The starting design was an 83-residue minibinder modelled against a ChsH2 C-terminal OB-fold domain-containing protein from the Terrabacteria group. It laid its first strand alongside a target strand and rested its second helix on the neighbouring surface. All structures and binding effects described here are predictions, and none was measured in an experiment.

Target sequence: MASKGTVHTYTVLHLDLDGSPLAEPQIMAFVKLDGSDGGLVHRLGGVNPDEVEIGMTVEAVFKARGEREGSILDIEYFKPQ

Starting binder: HRRRRRRRYIFYITFAGKKKGSSSSADEPEEYTVEFEIEAEEGSEEEIIEKAEEMAEKLAEELGIDAEEFVRAFRTAILALLS

Folding the sequences together gives this model.
């Protein structure tokens, strides 16, 4: 499974469901995985919304070894490379 | 029946992606910031997601954005908020 990719699209969530501003806006991205035609939608971490760009390279951060199931569900978030 | 209330849910979302019909990687991506509300039964995640996806499809058509990417982004964003 490729652990690196490129941001193809992203979405920034500014409010929670009750209309209150989030203290930290959430960033979700469609990450096109290196070496494949496919991608994965996942949370970005370690980056501010104003730093995210389409074409940005990112890498997966995995769950701790004891929590892994051997799938893409093992990814906790993507961070800038 | 019950005292379940219908509630307004407000979304403020910035989406960045390509316009519909763009096939060139050299095309400049565009950023869209949208604010909208839906009305759904309070606590009904299924209705909230359904209504938000319907709005996303409508917005994608109005903005000329690829509907598949836009709807996927909305669903993912809403699931994150509901979690």
């Amino acid at each position: 499974m490729a652990s690196k990719g490129t941001v193809h699209t992203y979405t920034v969530l500014h409010l929670d469901l009750d209309g209150s501003p989030l203290a930290e806006p959430q960033i979700m991205a469609f990450v096109k995985l290196d070496g494949s035609d496919g991608g994965l939608v996942h949370r970005l971490g370690g980056v501010n919304p104003d730093e995210v760009e389409i074409g940005m390279t990112v890498e997966a951060v995995f769950k701790a070894r004891g929590e892994r199931e051997g799938s893409i569900l093992d990814i906790e978030y993507f961070k800038p490379q | 029946h019950r005292r379940r209330r219908r509630r307004r849910y407000i979304f403020y979302i910035t989406f960045a992606g390509k316009k519909k019909g763009s096939s060139s990687s050299a095309d400049e991506p565009e950023e869209y910031t949208v604010e909208f509300e839906i009305e759904a039964e309070e606590g009904s995640e299924e209705e909230i997601i359904e209504k938000a996806e319907e709005m996303a499809e409508k917005l994608a058509e109005e903005l000329g954005i690829d509907a598949e990417e836009f709807v996927r982004a909305f669903r993912t964003a809403i699931l994150a908020l509901l979690s």

Backbone hydrogen bonds paired binder Tyr12, Thr14 and Ala16 with target His14, Val12 and Tyr10, respectively. From the helix, binder Thr76 touched target Met28 and Val41, while binder Ala77 and Leu81 met target Leu13. Each trial changed the parent, meaning the best binder so far, and was compared with it.

## Trial 1: Position 13

Binder isoleucine 13, a strand residue lying against target Leu13, was changed to glutamate. The variant ranked about level with the parent, which was retained. Glu13 still touched target Leu13 and also reached Thr11, so its carbon stem may have stood in for isoleucine.

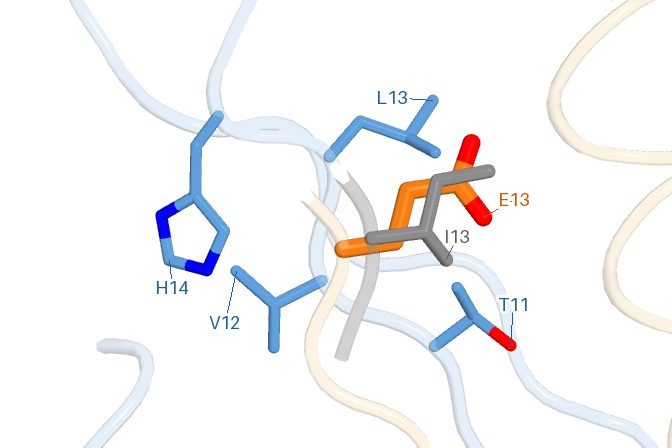
Binder isoleucine 13 to glutamate near target Thr11, Val12, Leu13 and His14, with the old side chain gray, the new one orange and target residues blue. In every panel, a dashed line is a polar contact in that particular model; the description keeps to bonds found in a majority of the models.

## Trial 2: Positions 31 and 77

Binder glutamate 31 became tyrosine, and alanine 77 became leucine. The loop glutamate had hydrogen-bonded to target Tyr10, and the helix alanine had touched target Leu13. The pair ranked worse and was dropped. No reliable pose emerged, leaving a lost hydrogen bond and crowding under the helix as possible causes.

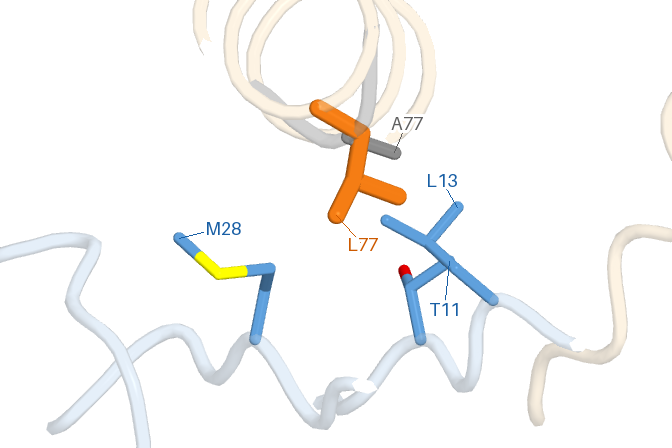
Binder alanine 77 to leucine, overlaid on the parent's pose, with target Thr11, Leu13 and Met28.

## Trial 3: Position 16

Binder alanine 16 was changed to tyrosine. Besides pairing its backbone with target Tyr10, the alanine had nestled against that residue and Ile54. The result was a predicted loss, and alanine stayed. The binder could not be placed with confidence; perhaps the ring was too large for this spot.

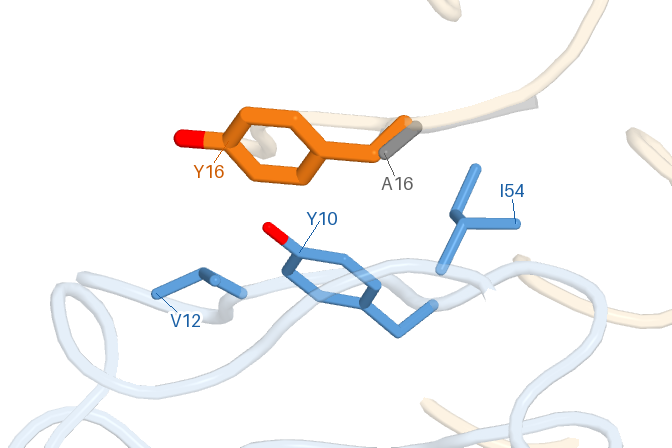
Binder alanine 16 to tyrosine, with target Tyr10, Val12 and Ile54.

## Trial 4: Position 16

At the same site beside target Tyr10 and Ile54, binder alanine 16 became valine. The ranking was essentially unchanged, so the parent stood. Val16 kept the backbone pairing and touched the same residues, suggesting room for a small nonpolar group. Elsewhere, binder Ala77 reached target Met28, while binder Glu31 lost its hydrogen bond to target Tyr10.

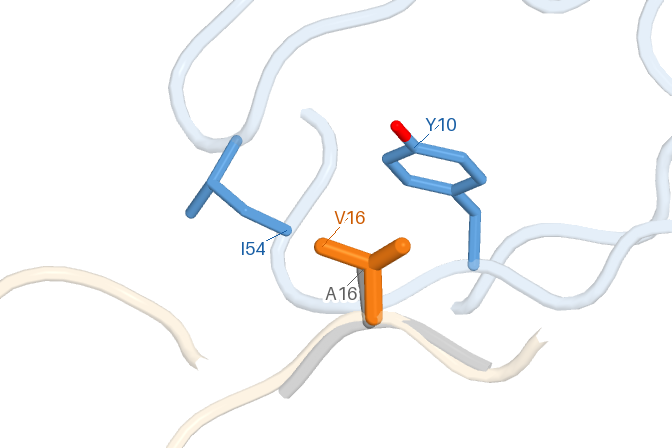
Binder alanine 16 to valine, with target Tyr10 and Ile54.

## Trial 5: Position 16

Binder alanine 16, against target Tyr10 and Ile54, was next changed to glutamate. This variant was predicted to bind more weakly and was set aside. Its pose was uncertain, but a long, charged side chain plausibly suited these largely nonpolar neighbours less well than alanine or valine.

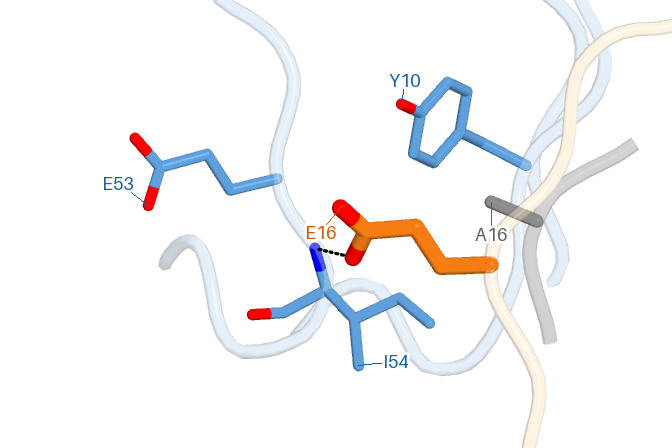
Binder alanine 16 to glutamate, with target Tyr10, Glu53 and Ile54.

## Trial 6: Positions 11 and 69

Binder phenylalanine 11 became tyrosine, and glutamate 69 became tryptophan. The strand phenylalanine had rested on target Leu17, and the helix glutamate had hydrogen-bonded to target His8. The variant ranked worse and was not kept. With no dependable pose, the added hydroxyl could not be weighed against the swap of a polar partner for a bulky ring.

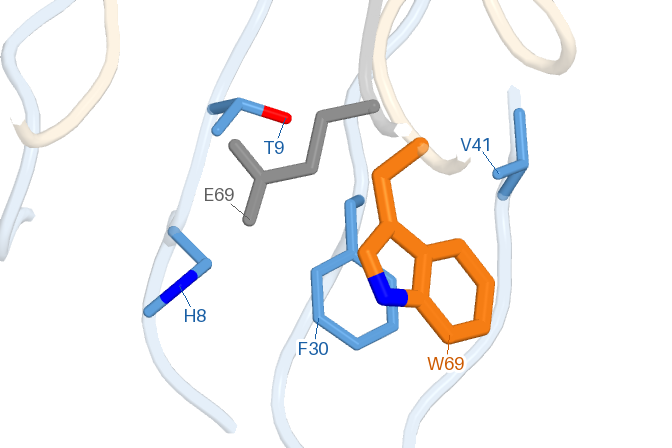
Binder glutamate 69 to tryptophan, with target His8, Thr9, Phe30 and Val41.

## Trial 7: Positions 13 and 80

Binder isoleucine 13 to glutamate was combined with alanine 80 to phenylalanine. The isoleucine had touched target Leu13, while the helix alanine had only grazed target Leu13, Gln26 and Met28. The modelled interaction got stronger, and this became the parent.

Glu13 again met target Thr11 and Leu13, Phe80 lay against target Gln26, and binder Arg72 gained contact with target Phe30. Since Glu13 alone had been neutral, the gain probably came from Phe80 bridging a gap, although the two changes may have cooperated.

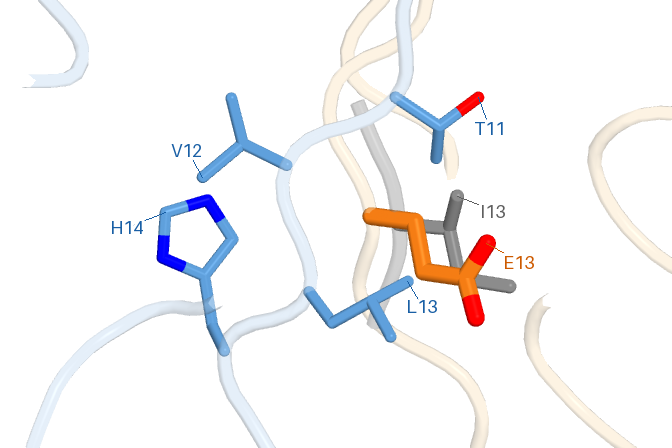
Binder isoleucine 13 to glutamate, with target Thr11, Val12, Leu13 and His14.

## Trial 8: Position 15

Binder phenylalanine 15, which lay on target Thr9 from the pairing strand, was changed to lysine. A large predicted loss followed, and the parent was unchanged. No trustworthy pose was found. A flexible, charged chain may have been unable to seat the strand as the hydrophobic ring had.

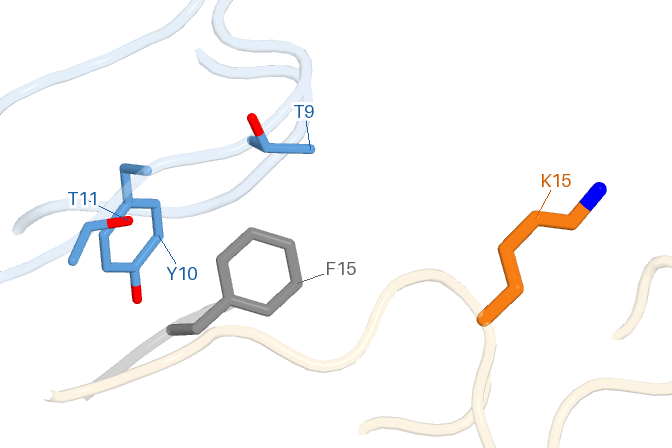
Binder phenylalanine 15 to lysine, overlaid on the parent's pose, with target Thr9, Tyr10 and Thr11.

## Trial 9: Positions 8, 10 and 76

Binder arginine 8 became tyrosine, isoleucine 10 became proline, and threonine 76 became glycine. In the strand, the arginine had made no lasting target contact and the isoleucine had brushed target Leu15 and Asp16. The helix threonine had touched target Val41. The combination ranked better, and all three changes were carried forward.

Tyr8 made no persistent contact either, Pro10 met target Gly19, and Gly76 only skimmed target Met28 and Val41. Binder Phe15 moved from target Thr9 to Thr11, and binder Arg7 hydrogen-bonded to the backbone of target Leu17. Proline may have fitted the target loop, or glycine may have let the helix settle, but no change was tested alone.

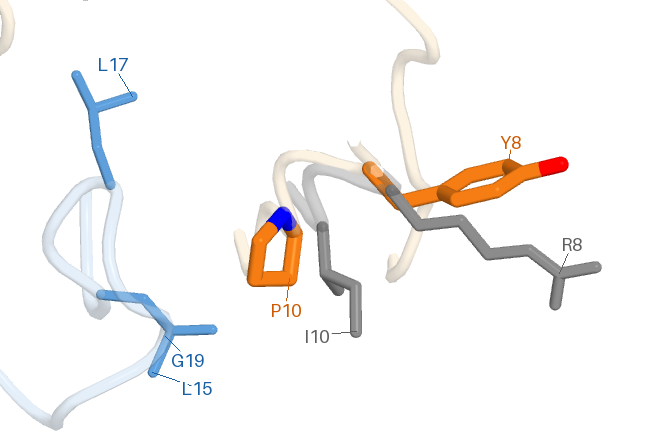
Binder isoleucine 10 to proline and arginine 8 to tyrosine, with target Leu15, Leu17 and Gly19.

## Trial 10: Positions 12, 29 and 72

Binder tyrosine 12 became methionine, proline 29 became phenylalanine, and arginine 72 became threonine. The tyrosine had paired with target His14 and lain against His14 and Leu15. The loop proline had touched target Ile54, and the helix arginine target Phe30. The variant ranked far worse and was discarded.

Phe29 and Thr72 kept those partners, but Met12 switched to target Thr11 and Leu13. Binder Glu13 replaced Thr14 as the backbone partner of target Val12, suggesting that the strand had slipped out of register, its original residue-by-residue alignment.

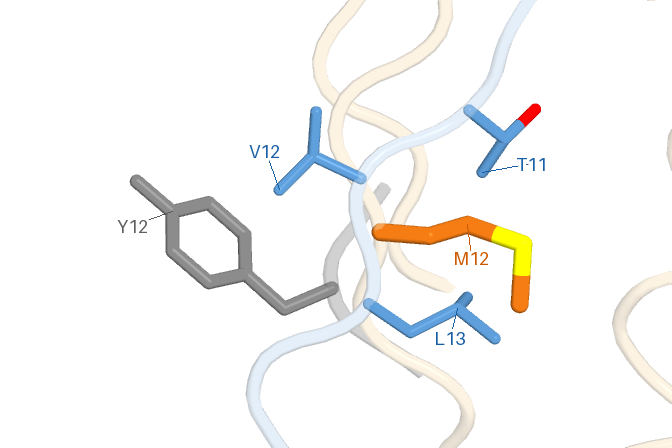
Binder tyrosine 12 to methionine, with the parent overlaid on the new pose and target Thr11, Val12 and Leu13 drawn.

## Trial 11: Position 12

Binder tyrosine 12, which lay over target His14 and Leu15, was changed to methionine alone. The modelled interaction became much weaker, so tyrosine remained. Met12 again faced target Thr11 and Leu13, and binder Thr14 lost its pairing with target Val12. This change was thus enough to disturb the strand, suggesting that the tyrosine ring helped fix its alignment.

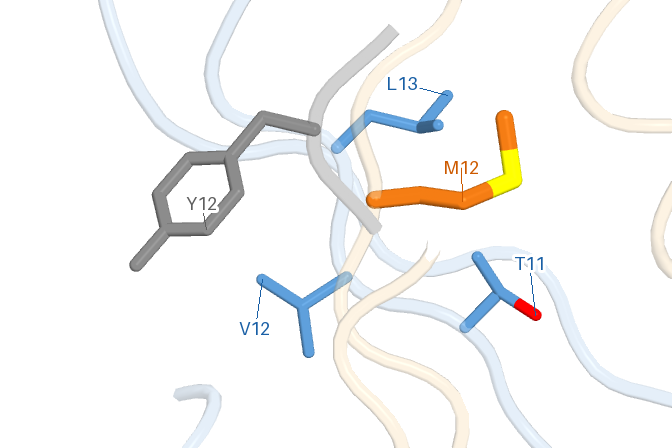
Binder tyrosine 12 to methionine beside target Thr11, Val12 and Leu13, with the parent laid onto the new pose.

## Trial 12: Positions 7, 18 and 69

Binder arginine 7 became proline, lysine 18 became glutamate, and glutamate 69 became isoleucine. The arginine had hydrogen-bonded to the backbone of target Leu17, and the loop lysine had grazed target His8 and Ile54. The glutamate had hydrogen-bonded to target His8 and touched Phe30.

The variant was predicted to bind far more weakly and was dropped. It had no clear pose. Neither proline nor isoleucine can form side-chain hydrogen bonds, which may have mattered, but the causes could not be separated.

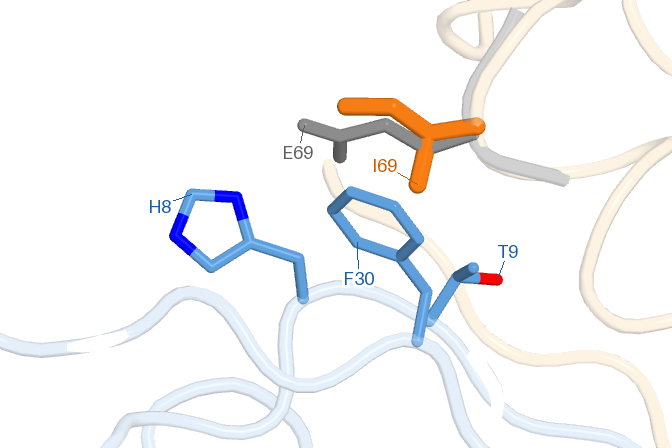
Binder glutamate 69 to isoleucine, with target His8, Thr9 and Phe30.

## Trial 13: Position 12

Binder tyrosine 12, the partner of target His14 and Leu15, was changed to tryptophan. This ranked far below the parent, which stayed. The binder's placement was uncertain. Aromatic character alone did not seem sufficient, so tyrosine's particular shape or hydroxyl may have mattered.

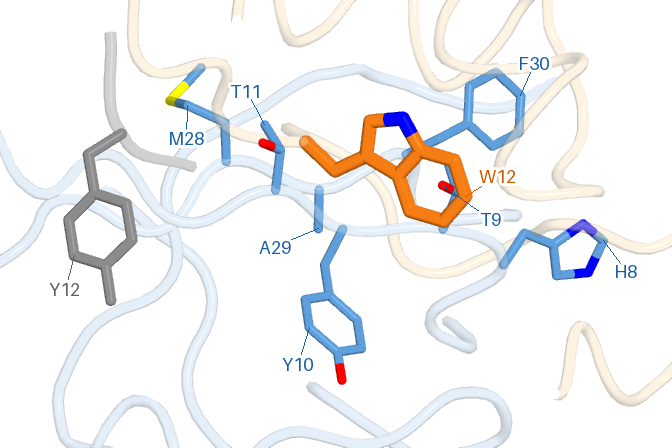
Binder tyrosine 12 to tryptophan, overlaid on the parent's pose, with target His8 through Thr11 and Met28 through Phe30.

## Trial 14: Position 73

Binder alanine 73 was changed to threonine. From the helix, the alanine had only lightly touched target Thr9, Thr11, Met28, Ala29, Phe30 and Val41. The change brought a predicted gain and entered the parent.

Thr73 fitted against target Thr9, Tyr10, Met28 and Ala29, and binder Phe70 also reached target Thr9. A slightly larger side chain probably filled a shallow hollow, outweighing the loss of hydrogen bonds from binder Arg7 to target Leu17 and binder Ala16 to target Thr9.

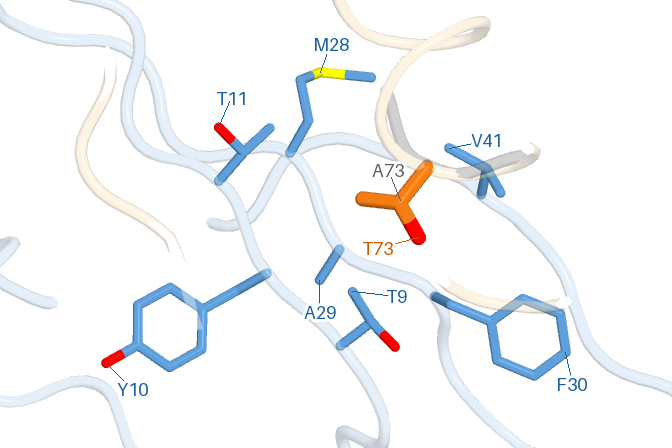
Binder alanine 73 to threonine, with target Thr9 through Thr11, Met28 through Phe30, and Val41.

## Trial 15: Positions 18 and 81

Binder lysine 18 became asparagine, and leucine 81 became methionine. In this parent the lysine rested on target His8 and Ile54, and the helix leucine on target Leu13 and Leu17. The pair ranked far worse and was not adopted.

Asn18 had no stable target contact, whereas Met81 kept leucine's partners and added target Asp16 and Leu22. Binder Tyr9 formed a new backbone pairing with target Leu17, and binder Pro10 left target Gly19. The strand's rearrangement may have cost more than the added contacts supplied, though which change caused it was unclear.

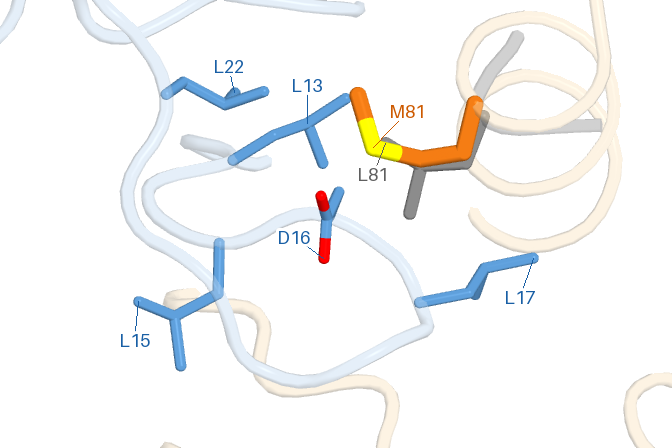
Binder leucine 81 to methionine, with target Leu13, Leu15, Asp16, Leu17 and Leu22.

## Trial 16: Position 80

Binder phenylalanine 80, now touching target Leu13 and Gln26, was changed to asparagine. The variant was predicted to bind more tightly and became the parent.

Asn80 hydrogen-bonded to target Gln26 and lay against Met28. Binder Leu81 also reached target Gln26, and binder Glu69 gained a hydrogen bond to target Thr9. Alanine had scarcely reached the glutamine and phenylalanine could only lean on it, whereas an amide probably matched its polar chemistry.

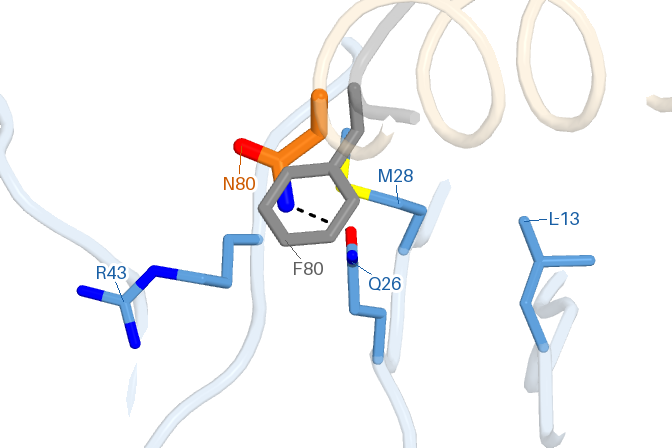
Binder phenylalanine 80 to asparagine, with target Leu13, Gln26, Met28 and Arg43.

## Trial 17: Position 15

Binder phenylalanine 15, now resting on target Thr11, was changed to lysine in the new parent. The predicted loss was large, and phenylalanine was retained. Lys15 paired with target Tyr10 and touched Tyr10 and Ile54, the role binder Ala16 had held. The strand had apparently shifted by one residue, perhaps to turn the charge away from the space the ring had filled.

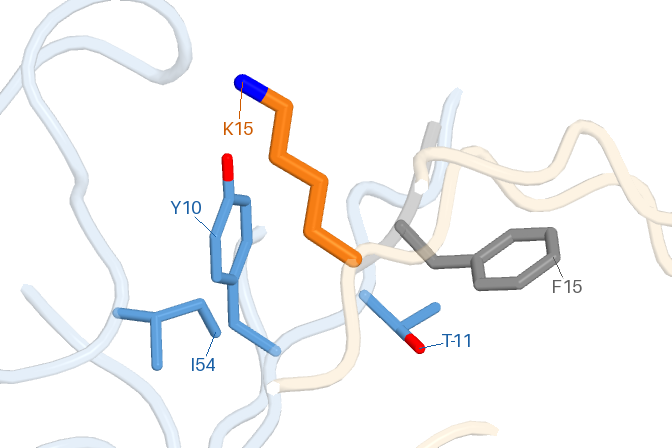
Binder phenylalanine 15 to lysine, with target Tyr10, Thr11 and Ile54.

## Trial 18: Position 12

Binder tyrosine 12, still against target His14 and Leu15, was changed to methionine in this parent. It ranked worse and was left behind. Met12 once more moved to target Thr11 and Leu13, while binder Pro10 traded target Leu15 and Gly19 for Leu17. The updated helix apparently could not hold the strand in register without the tyrosine.

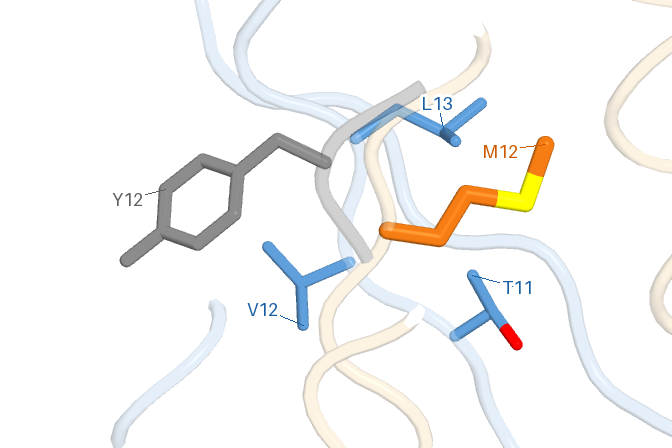
Binder tyrosine 12 to methionine near target Thr11, Val12 and Leu13, with the parent superimposed on the new pose.

## Trial 19: Positions 2 and 15

Binder arginine 2 became histidine, and phenylalanine 15 became lysine. The loop arginine had no regular target contact, while the phenylalanine lay on target Thr11. The modelled interaction got far weaker, and the parent stood. His2 found no steady partner, and Lys15 again paired with target Tyr10 and touched Ile54. Lysine alone had produced a similar shift and loss, making it the likely cause.

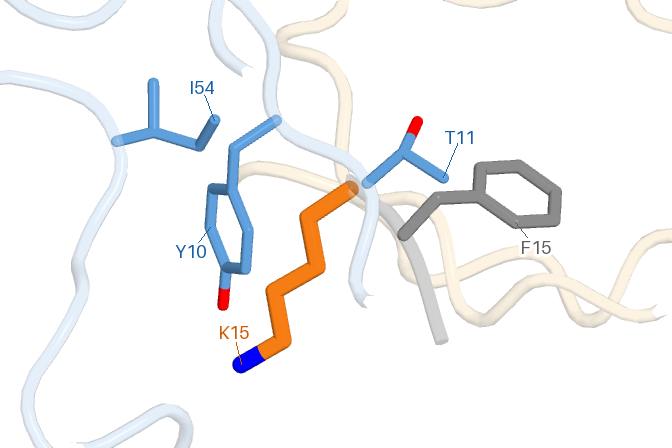
Binder phenylalanine 15 to lysine, shown with target Tyr10, Thr11 and Ile54.

## The resulting design

The best design came from trial 16. It ranked far better than the start and had a confidently predicted interface. Its new residues were Tyr8, Pro10, Glu13, Thr73, Gly76 and Asn80.

Final binder: HRRRRRRYYPFYETFAGKKKGSSSSADEPEEYTVEFEIEAEEGSEEEIIEKAEEMAEKLAEELGIDAEEFVRTFRGAILNLLS

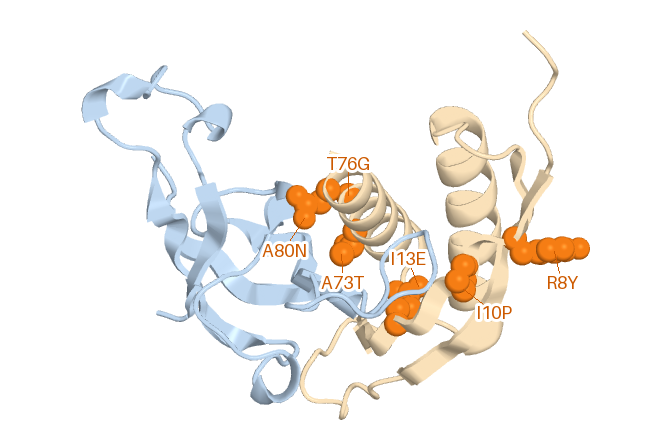
The final complex, with the target pale blue, the binder pale orange and side chains that differ from the start as orange spheres.

The predictions favor a binder strand held in register with target Tyr10, Val12 and His14. On the binder, that calls for tyrosine at position 12 over target His14 and Leu15, phenylalanine at 15 against target Thr11, and a small nonpolar residue at 16 beside target Tyr10 and Ile54. Position 13 accepts isoleucine or glutamate.

On the binder helix, they favor a compact threonine at 73 near target Thr9 and Met28, and a hydrogen-bonding asparagine at 80 facing target Gln26. The best model also covered target Leu17 with binder Tyr9, Leu81 and Leu82, and linked binder Glu31 to target Tyr10 and binder Glu69 to target His8 and Thr9, though these contacts were not tested singly. Binder Tyr8, Pro10 and Gly76 were supported only as a group.

The predictions argue against methionine or tryptophan at binder position 12, lysine at 15, and bulky or charged residues at 16. New contacts deserve caution when they come with a shift in the strand pairing.